# Side-chain requirements of a minibinder against a Bacteroidota general stress protein

The target is a general stress protein from Bacteroidota that contains an FMN-binding split barrel domain. Its binding site combines nonpolar side chains on the barrel strands with neighbouring helices and polar loops.

Target sequence: MKKASLKTIAEKMKDLDFCMMTTTDGKQVVHSRPMSNNGKVEYDGDSWFFTFEDSNKVRQIEKDDKVSLVYQTDDMLFIECYGSASITTDKKILEDKWVDGLEQWFPEGIETPGICLIKVTSKRVTFWHKEEEGEYVSS

Starting sequence of the 71-residue minibinder: SVIEAFEEEIKGMSFKERIRLAAKVFAEEYRKDPKEAREILDKMTDIIAELSGFEKEDLKEVVFFQWIRND

Computed backbone of the complex, before any changes:
Amino acid sequence: MKKASLKTIAEKMKDLDFCMMTTTDGKQVVHSRPMSNNGKVEYDGDSWFFTFEDSNKVRQIEKDDKVSLVYQTDDMLFIECYGSASITTDKKILEDKWVDGLEQWFPEGIETPGICLIKVTSKRVTFWHKEEEGEYVSS
Amino acid sequence: SVIEAFEEEIKGMSFKERIRLAAKVFAEEYRKDPKEAREILDKMTDIIAELSGFEKEDLKEVVFFQWIRND
């Protein structure tokens, strides 16, 4: 597998809006669901998702933090991010990651009951794009 | 109705297309009446959840974030 820089990965990522997040429940069973990012954030090795603490995906992450994010497009781009997830309700982080318009779904803002962020920190990011391929591994 | 039109239009669409259409419909209805738009969102995500097998609450998040991203 050819080595790729994080900058190359970020360029592949820049227009992507959907992924599948796969979590485990600590029992050798995996669960997947679609996720959407919040928009125009340059990928830096971390992926951030607002959600609610009482969701199944959060419960599963709290049992086992290993996650996979898979992106796919119609032009034969495939990206897999393997990493670990953490859950935060830290108000400074929620403020930092807040995007205009979220108040329409979370009317109490960062004070919305049960609001949290999932942070996925990539250990390995692999892409295949037609004849091109590459892999970034964090140190 | 908006829901009947949605149900007809999503026939033959991919999952991603259905989510994007739901976000578009939500955006259009939200400009008219935010409370009614949320009810429409709930019903659209019921339909997508039944067709896909994904959890309704995850789908509502995805539709909402697609709206924010593209609005």

Binder helix 4 lies across target F18, P34, M35 and F50 and reaches the target's L102, Q104 and W105, while target D17 and K57 supply charged partners. All structures and binding effects described here are computed, and none has been measured. Each design is made from, and compared with, the current lead, initially the starting sequence. Substitutions always refer to the binder.

## 1. K16L, L41M and E55Q

With K16L, L41M and E55Q introduced, predicted affinity falls sharply. In the current lead, binder K16 rests on target F18 and hydrogen-bonds to the target's Q72 backbone, binder L41 meets target W105, and binder E55 hydrogen-bonds to target N56. Leucine cannot make lysine's side-chain bond, a possible cost, but the variant has no reliable pose to inspect.

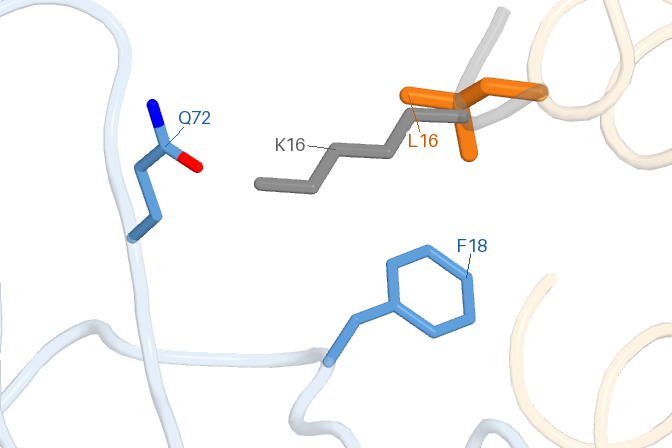
K16L beside target F18 and Q72, with the old side chain gray, the new one orange and target residues blue. Each close-up shows one of several predicted models, with close polar atoms joined by dashes; only those that persist from model to model count as bonds in the text.

## 2. K16Y, E61L and I68T

Modelled affinity following K16Y, E61L and I68T decreases greatly relative to the current lead. Binder E61 normally hydrogen-bonds to target T51 and forms a salt bridge with target K57, interactions unavailable to leucine. The other substitutions alter side chains lying against target F18 and G101. The new placement is uncertain, and blame cannot be apportioned.

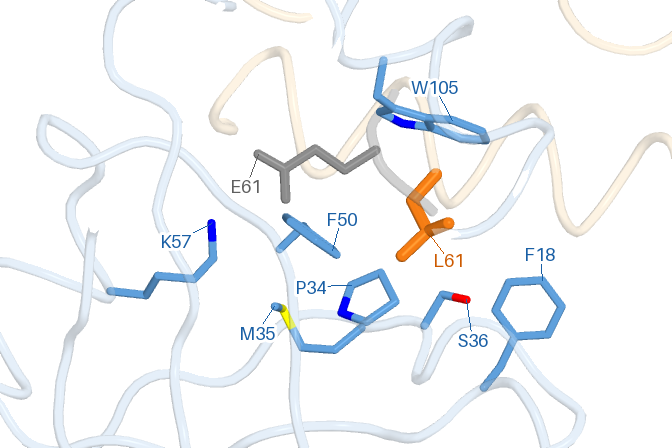
E61L among target residues including M35, F50, K57 and W105.

## 3. E55K and I68E

The predicted effect of E55K and I68E on binding is strongly detrimental. One reverses the charge beside target N56, and the other puts a carboxylate where isoleucine lies against target G101. Repulsion from nearby target K57 and D100, respectively, is plausible, although no dependable complex emerges to support it.

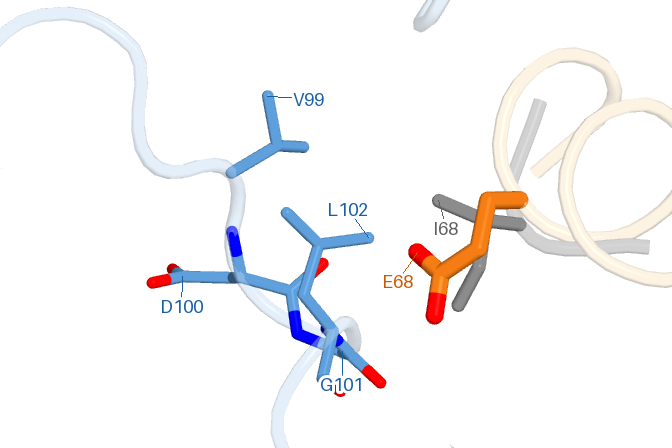
I68E, overlaid on the earlier pose, near target V99, D100, G101 and L102.

## 4. R38F and R69P

Together, R38F and R69P weaken predicted affinity. Binder R38 loses its hydrogen bond to the target's Q104 backbone, and binder R69 its bonds to target L16, N37 and G39. Neither replacement holds a stable contact. Packing against target R33, N56 and W105 also diminishes, although binder E57 now meets target S55. Proline may additionally distort the end of helix 4.

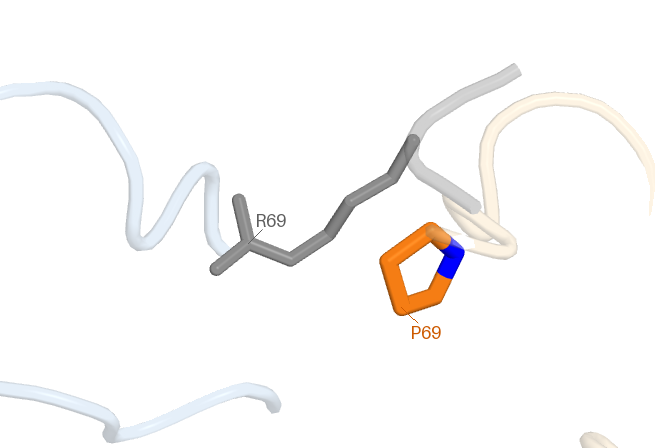
R69P, with the old binder overlaid on the new pose and no target residue near enough to draw.

## 5. F15V and Y30H

With F15V and Y30H introduced, computed affinity rises. Binder V15 gives up phenylalanine's contact with target P34, and binder H30 only grazes target Q104, which tyrosine lay against. Elsewhere, binder I19, F54 and E61 gain contacts with target P34, S32 and W105, respectively, while binder L41 leaves target W105 and binder F64 leaves target L102. Smaller side chains may let the binder settle differently. This design becomes the current lead.

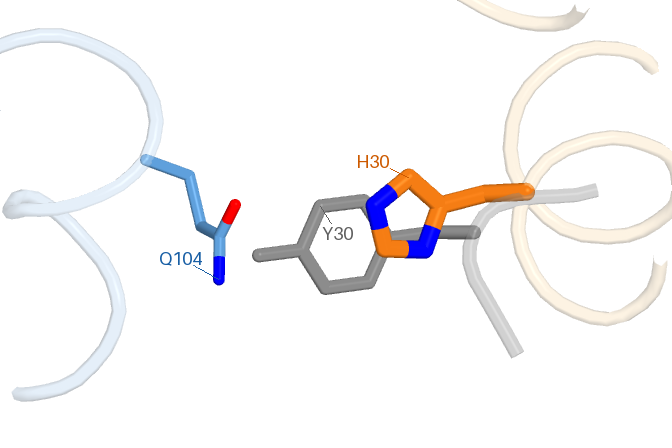
Y30H beside target Q104.

## 6. F54Y, L59Y and I68L

Expected affinity following F54Y, L59Y and I68L decreases markedly. In the current lead, binder F54 sits against target M20, S32, R33 and P34, binder L59 skims that same proline, and binder I68 meets target G101 and L102. The tyrosines may crowd the patch around target P34, but the variant cannot be placed with confidence.

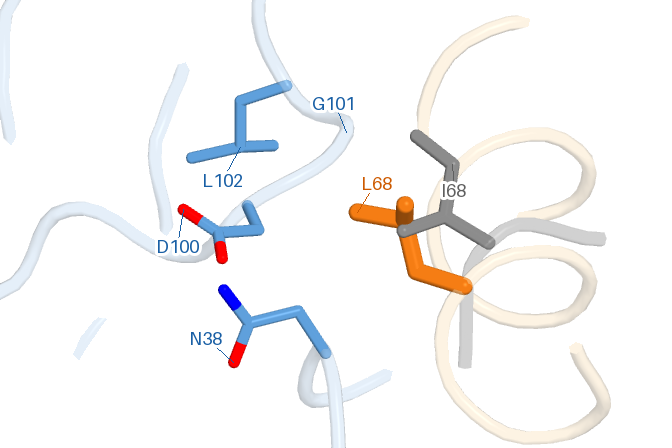
I68L near target N38, D100, G101 and L102.

## 7. I19G, E61Y and F65D

The modelled effect of I19G, E61Y and F65D on binding is severely detrimental. Binder F65 occupies a hydrophobic cluster of target F50, L102, W105 and F106, where aspartate would probably be costly to bury. Glycine removes the side chain covering target F18 and P34, and tyrosine removes a charge paired with target K57. No trustworthy pose results.

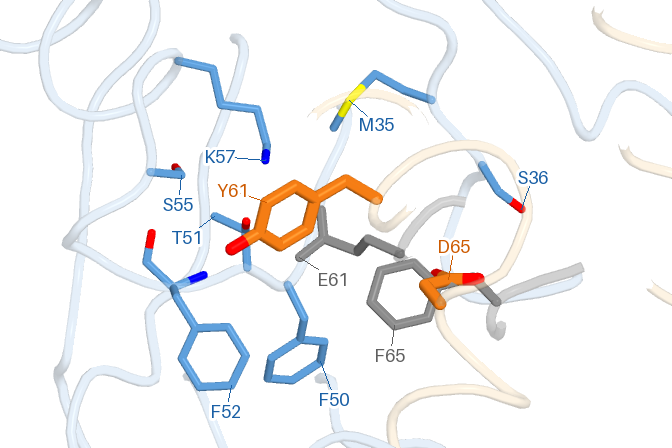
E61Y and F65D, overlaid on the earlier pose, near target S36, F50, T51 and K57.

## 8. R20K, F54H and N70S

Combining R20K, F54H and N70S greatly weakens predicted affinity. Binder R20 forms a salt bridge with target D17, which binder N70 only brushes. Lysine preserves that charge, whereas histidine offers target M20 and P34 a smaller, more polar ring. Poorer packing there is conceivable, though the new geometry is unresolved.

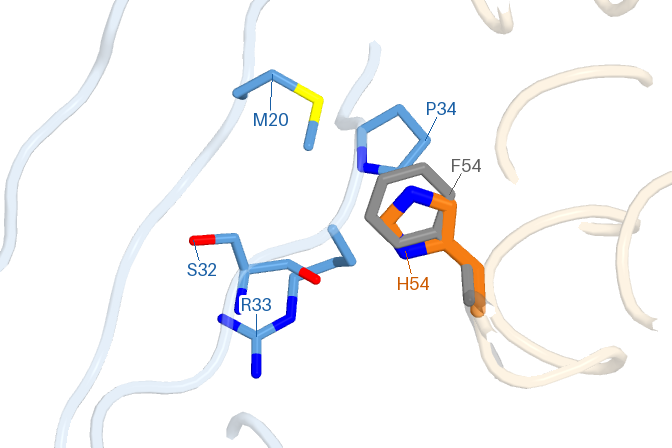
F54H beside target M20, S32, R33 and P34.

## 9. K16V, Q66I and R69K

With K16V, Q66I and R69K introduced, modelled affinity falls steeply. Binder V16 and I66 still touch target F18, but the former residues' hydrogen bonds to target Q72, D17 and S36 disappear. Binder K69 bonds to target S36 and the D17 backbone, apparently without compensating. Nonpolar contact alone seems insufficient around target F18.

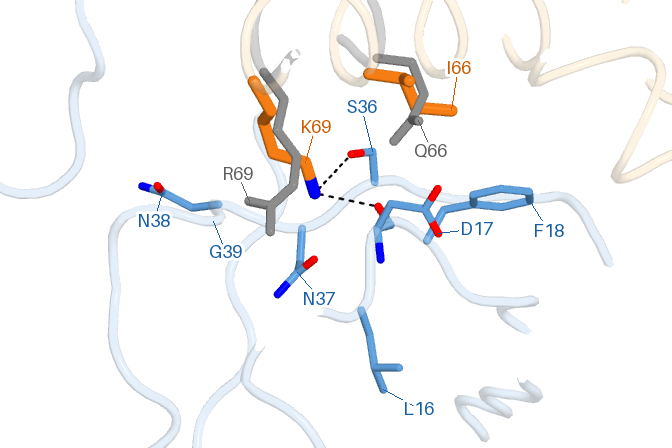
R69K and Q66I near target D17, F18, S36 and G39.

## 10. E61Y, V62N and R69S

Predicted affinity following E61Y, V62N and R69S decreases sharply. Binder V62 nestles against target P34, M35 and S36, a largely nonpolar surface that probably suits asparagine poorly. Tyrosine again forfeits the salt bridge to target K57, and serine lacks arginine's reach toward target D17 and G39. The variant's own contacts are uncertain.

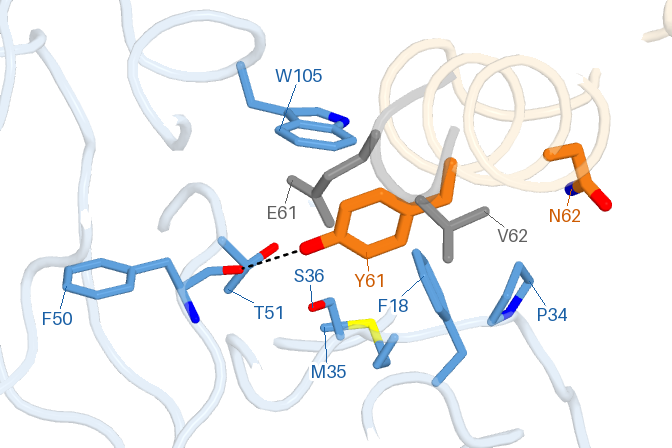
E61Y and V62N near target P34, M35, S36, T51 and W105.

## 11. K35E and R69K

The computed effect of K35E and R69K on binding is roughly neutral. Binder position 35 makes no lasting target contact with either charge. Binder K69 trades arginine's packing against target D17 and G39 for a hydrogen bond to the target's N37 backbone, suggesting that these loops accept another long, basic side chain. Neither substitution is carried forward from this design.

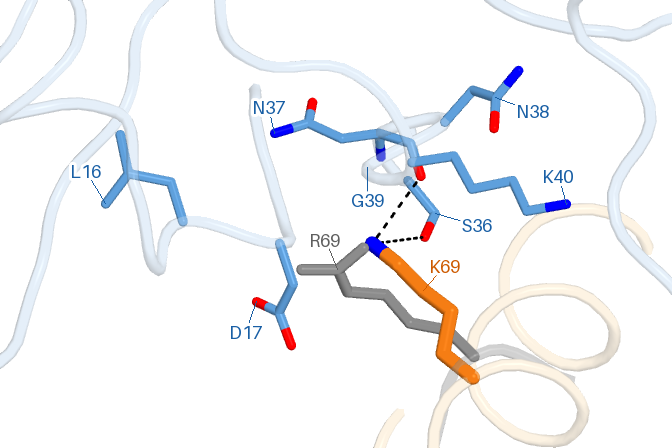
R69K near target D17, N37 and G39.

## 12. F65Y and Q66Y

Together, F65Y and Q66Y greatly weaken expected affinity. Binder Y65 gains a hydrogen bond to the target's F50 backbone but loses touch with target W105 and F106. Binder Y66 lies against target D17 and F18 without glutamine's bonds to target D17 and S36. Either loss could outweigh the new bond.

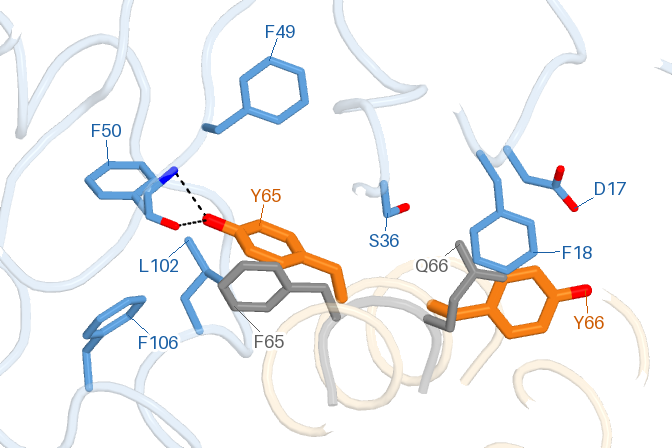
F65Y and Q66Y near target D17, F18, S36, F50 and F106.

## 13. I19V, R38F and I68L

With I19V, R38F and I68L introduced, predicted affinity rises. Binder F38 exchanges a backbone hydrogen bond for packing against target Q104 and W105, plausibly a good setting for a ring. Binder V19 keeps target F18 but releases P34, and binder L68 retains target G101 and L102. Binder H30 and N70 gain hydrogen bonds to target Q104 and D17, respectively, while binder F65 leaves target W105.

All three substitutions enter the current lead. The result points to R69P as the likelier liability in design 4, although the backgrounds differ.

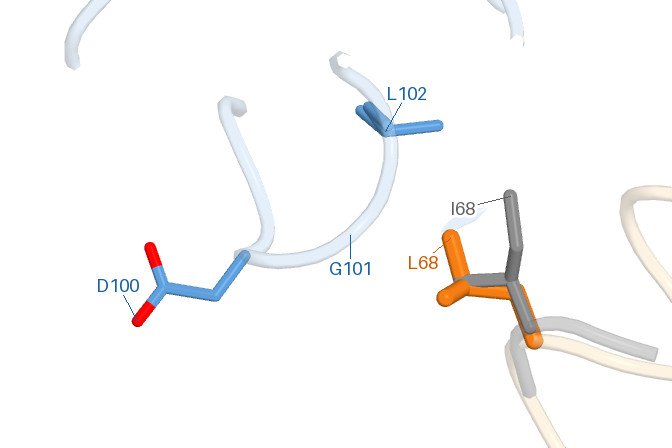
I68L beside target D100, G101 and L102.

## 14. D58Y, F64Q and F65Q

Modelled affinity following D58Y, F64Q and F65Q drops far below that of the current lead. Binder D58 forms salt bridges with target R33 and K57, while binder F64 and F65 together cover target F50, L102, Q104, W105 and F106. Removing both charge pairing and aromatic packing may explain why no convincing pose remains.

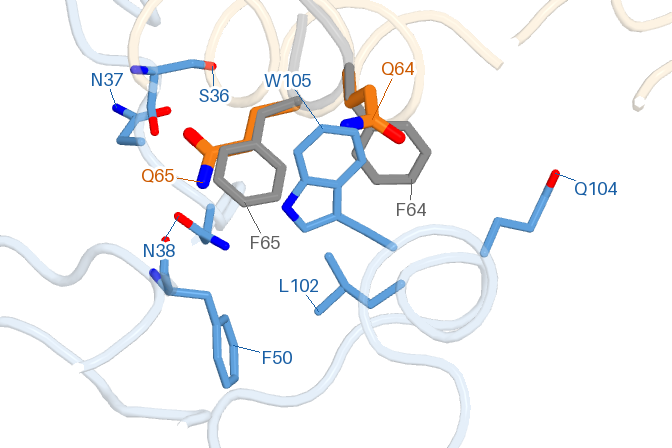
F65Q and F64Q, overlaid on the earlier pose, near target F50, L102, Q104 and W105.

## 15. K60S, F65R and L68Q

The predicted effect of K60S, F65R and L68Q on binding is highly unfavorable. Binder K60 lies along target W105, which serine may be too short to reach. Arginine and glutamine bring charge and polarity to the nonpolar surface around target L102. This mismatch is inferred from the current lead, as the variant's placement is unreliable.

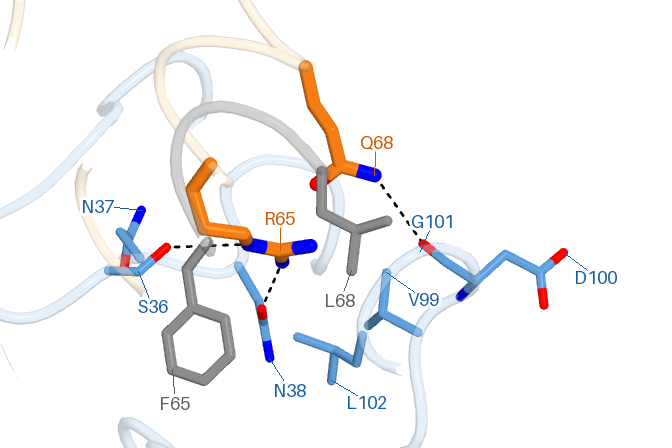
F65R and L68Q near target S36, N38, G101 and L102.

## 16. K35E, I47V and S52T

Combining K35E, I47V and S52T improves computed affinity. All three lie in binder helix 3 and make no persistent target contact before or after, although binder F65 regains target W105. Their own contacts do not explain the gain, which may reflect altered packing within the binder. This design becomes the current lead.

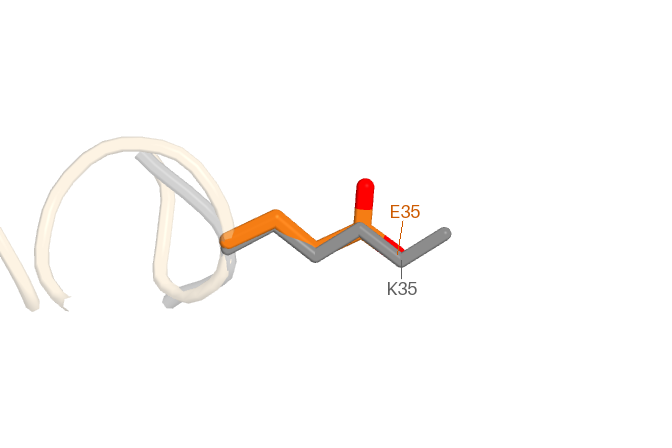
K35E, with no target residue near enough to draw.

## 17. A49M, W67F and R69K

With A49M, W67F and R69K introduced, expected affinity falls sharply. Binder W67 normally rests on target Q104, binder R69 bonds to target D17 and G39, and binder A49 has no regular target partner. Since design 11 tolerates R69K, the smaller ring or the bulkier methionine may be responsible, but there is no secure pose from which to judge.

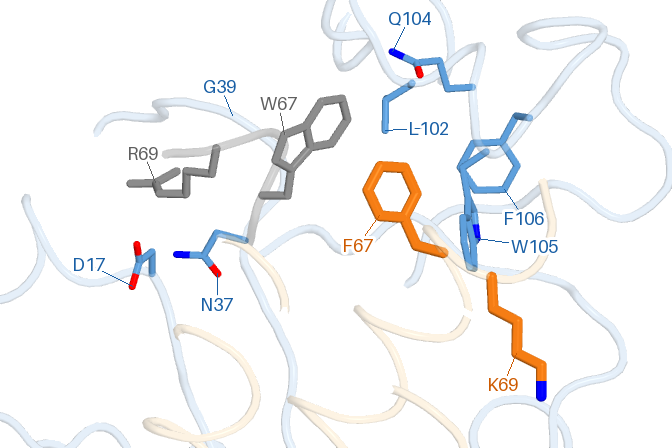
R69K and W67F, overlaid on the earlier pose, near target D17, G39 and Q104.

## 18. L59F, F64V and R69N

Predicted affinity following L59F, F64V and R69N decreases greatly. Binder F59 loses leucine's contact with target P34, and binder V64 keeps target W105 but not Q104. Binder N69 hydrogen-bonds to target S36 and N37 in place of the salt bridge to target D17. Binder F54 also withdraws from target S32 and R33, and binder N70 from target D17, suggesting a wider loosening.

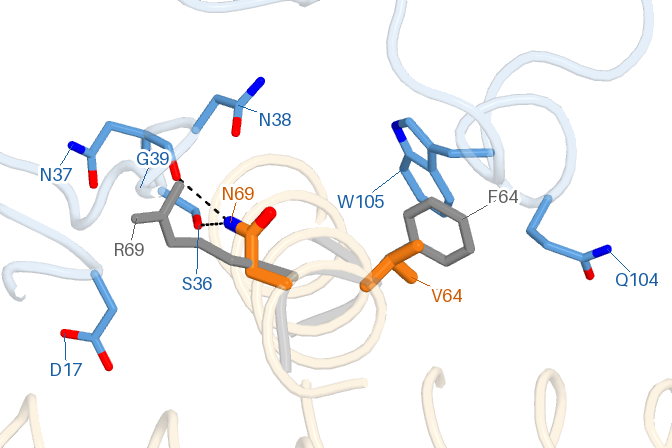
R69N and F64V near target D17, S36, N37, Q104 and W105.

## The best design and what the target favors

Design 16 is the best overall, with a confidently modelled interface and far better predicted binding than the start. It carries F15V, I19V, Y30H, K35E, R38F, I47V, S52T and I68L.

Final sequence: SVIEAFEEEIKGMSVKERVRLAAKVFAEEHRKDPEEAFEILDKMTDVIAELTGFEKEDLKEVVFFQWLRND

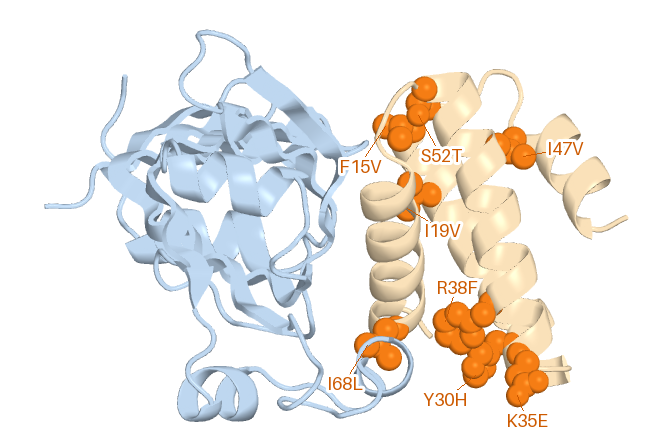
The final complex, with the target pale blue, the binder pale orange and side chains that differ from the start as orange spheres.

Because substitutions always come in groups, preferences at single positions remain inferences. The predictions favor a hydrophobic face on binder helix 4: a compact V62 against target P34 and M35, aromatic F64 and F65 against the target's F50 and W105 region, and aliphatic L68 beside target L102. Binder F54 extends this packing toward target M20.

Around that core, the predictions favor matched polar groups. Acidic binder D58 and E61 pair with target K57, basic binder R20 and R69 pair with target D17, and binder K16 and Q66 hydrogen-bond to target Q72 and S36, respectively. Gains accompany changes outside the core, including smaller side chains at binder positions 15, 19 and 30 and phenylalanine at 38.

The predictions disfavor combinations that make binder F54, V62 or F65 more polar, shrink binder F64, remove the acid at binder position 58 or 61, or trade the hydrogen bonds of binder K16 and Q66 for nonpolar or aromatic bulk.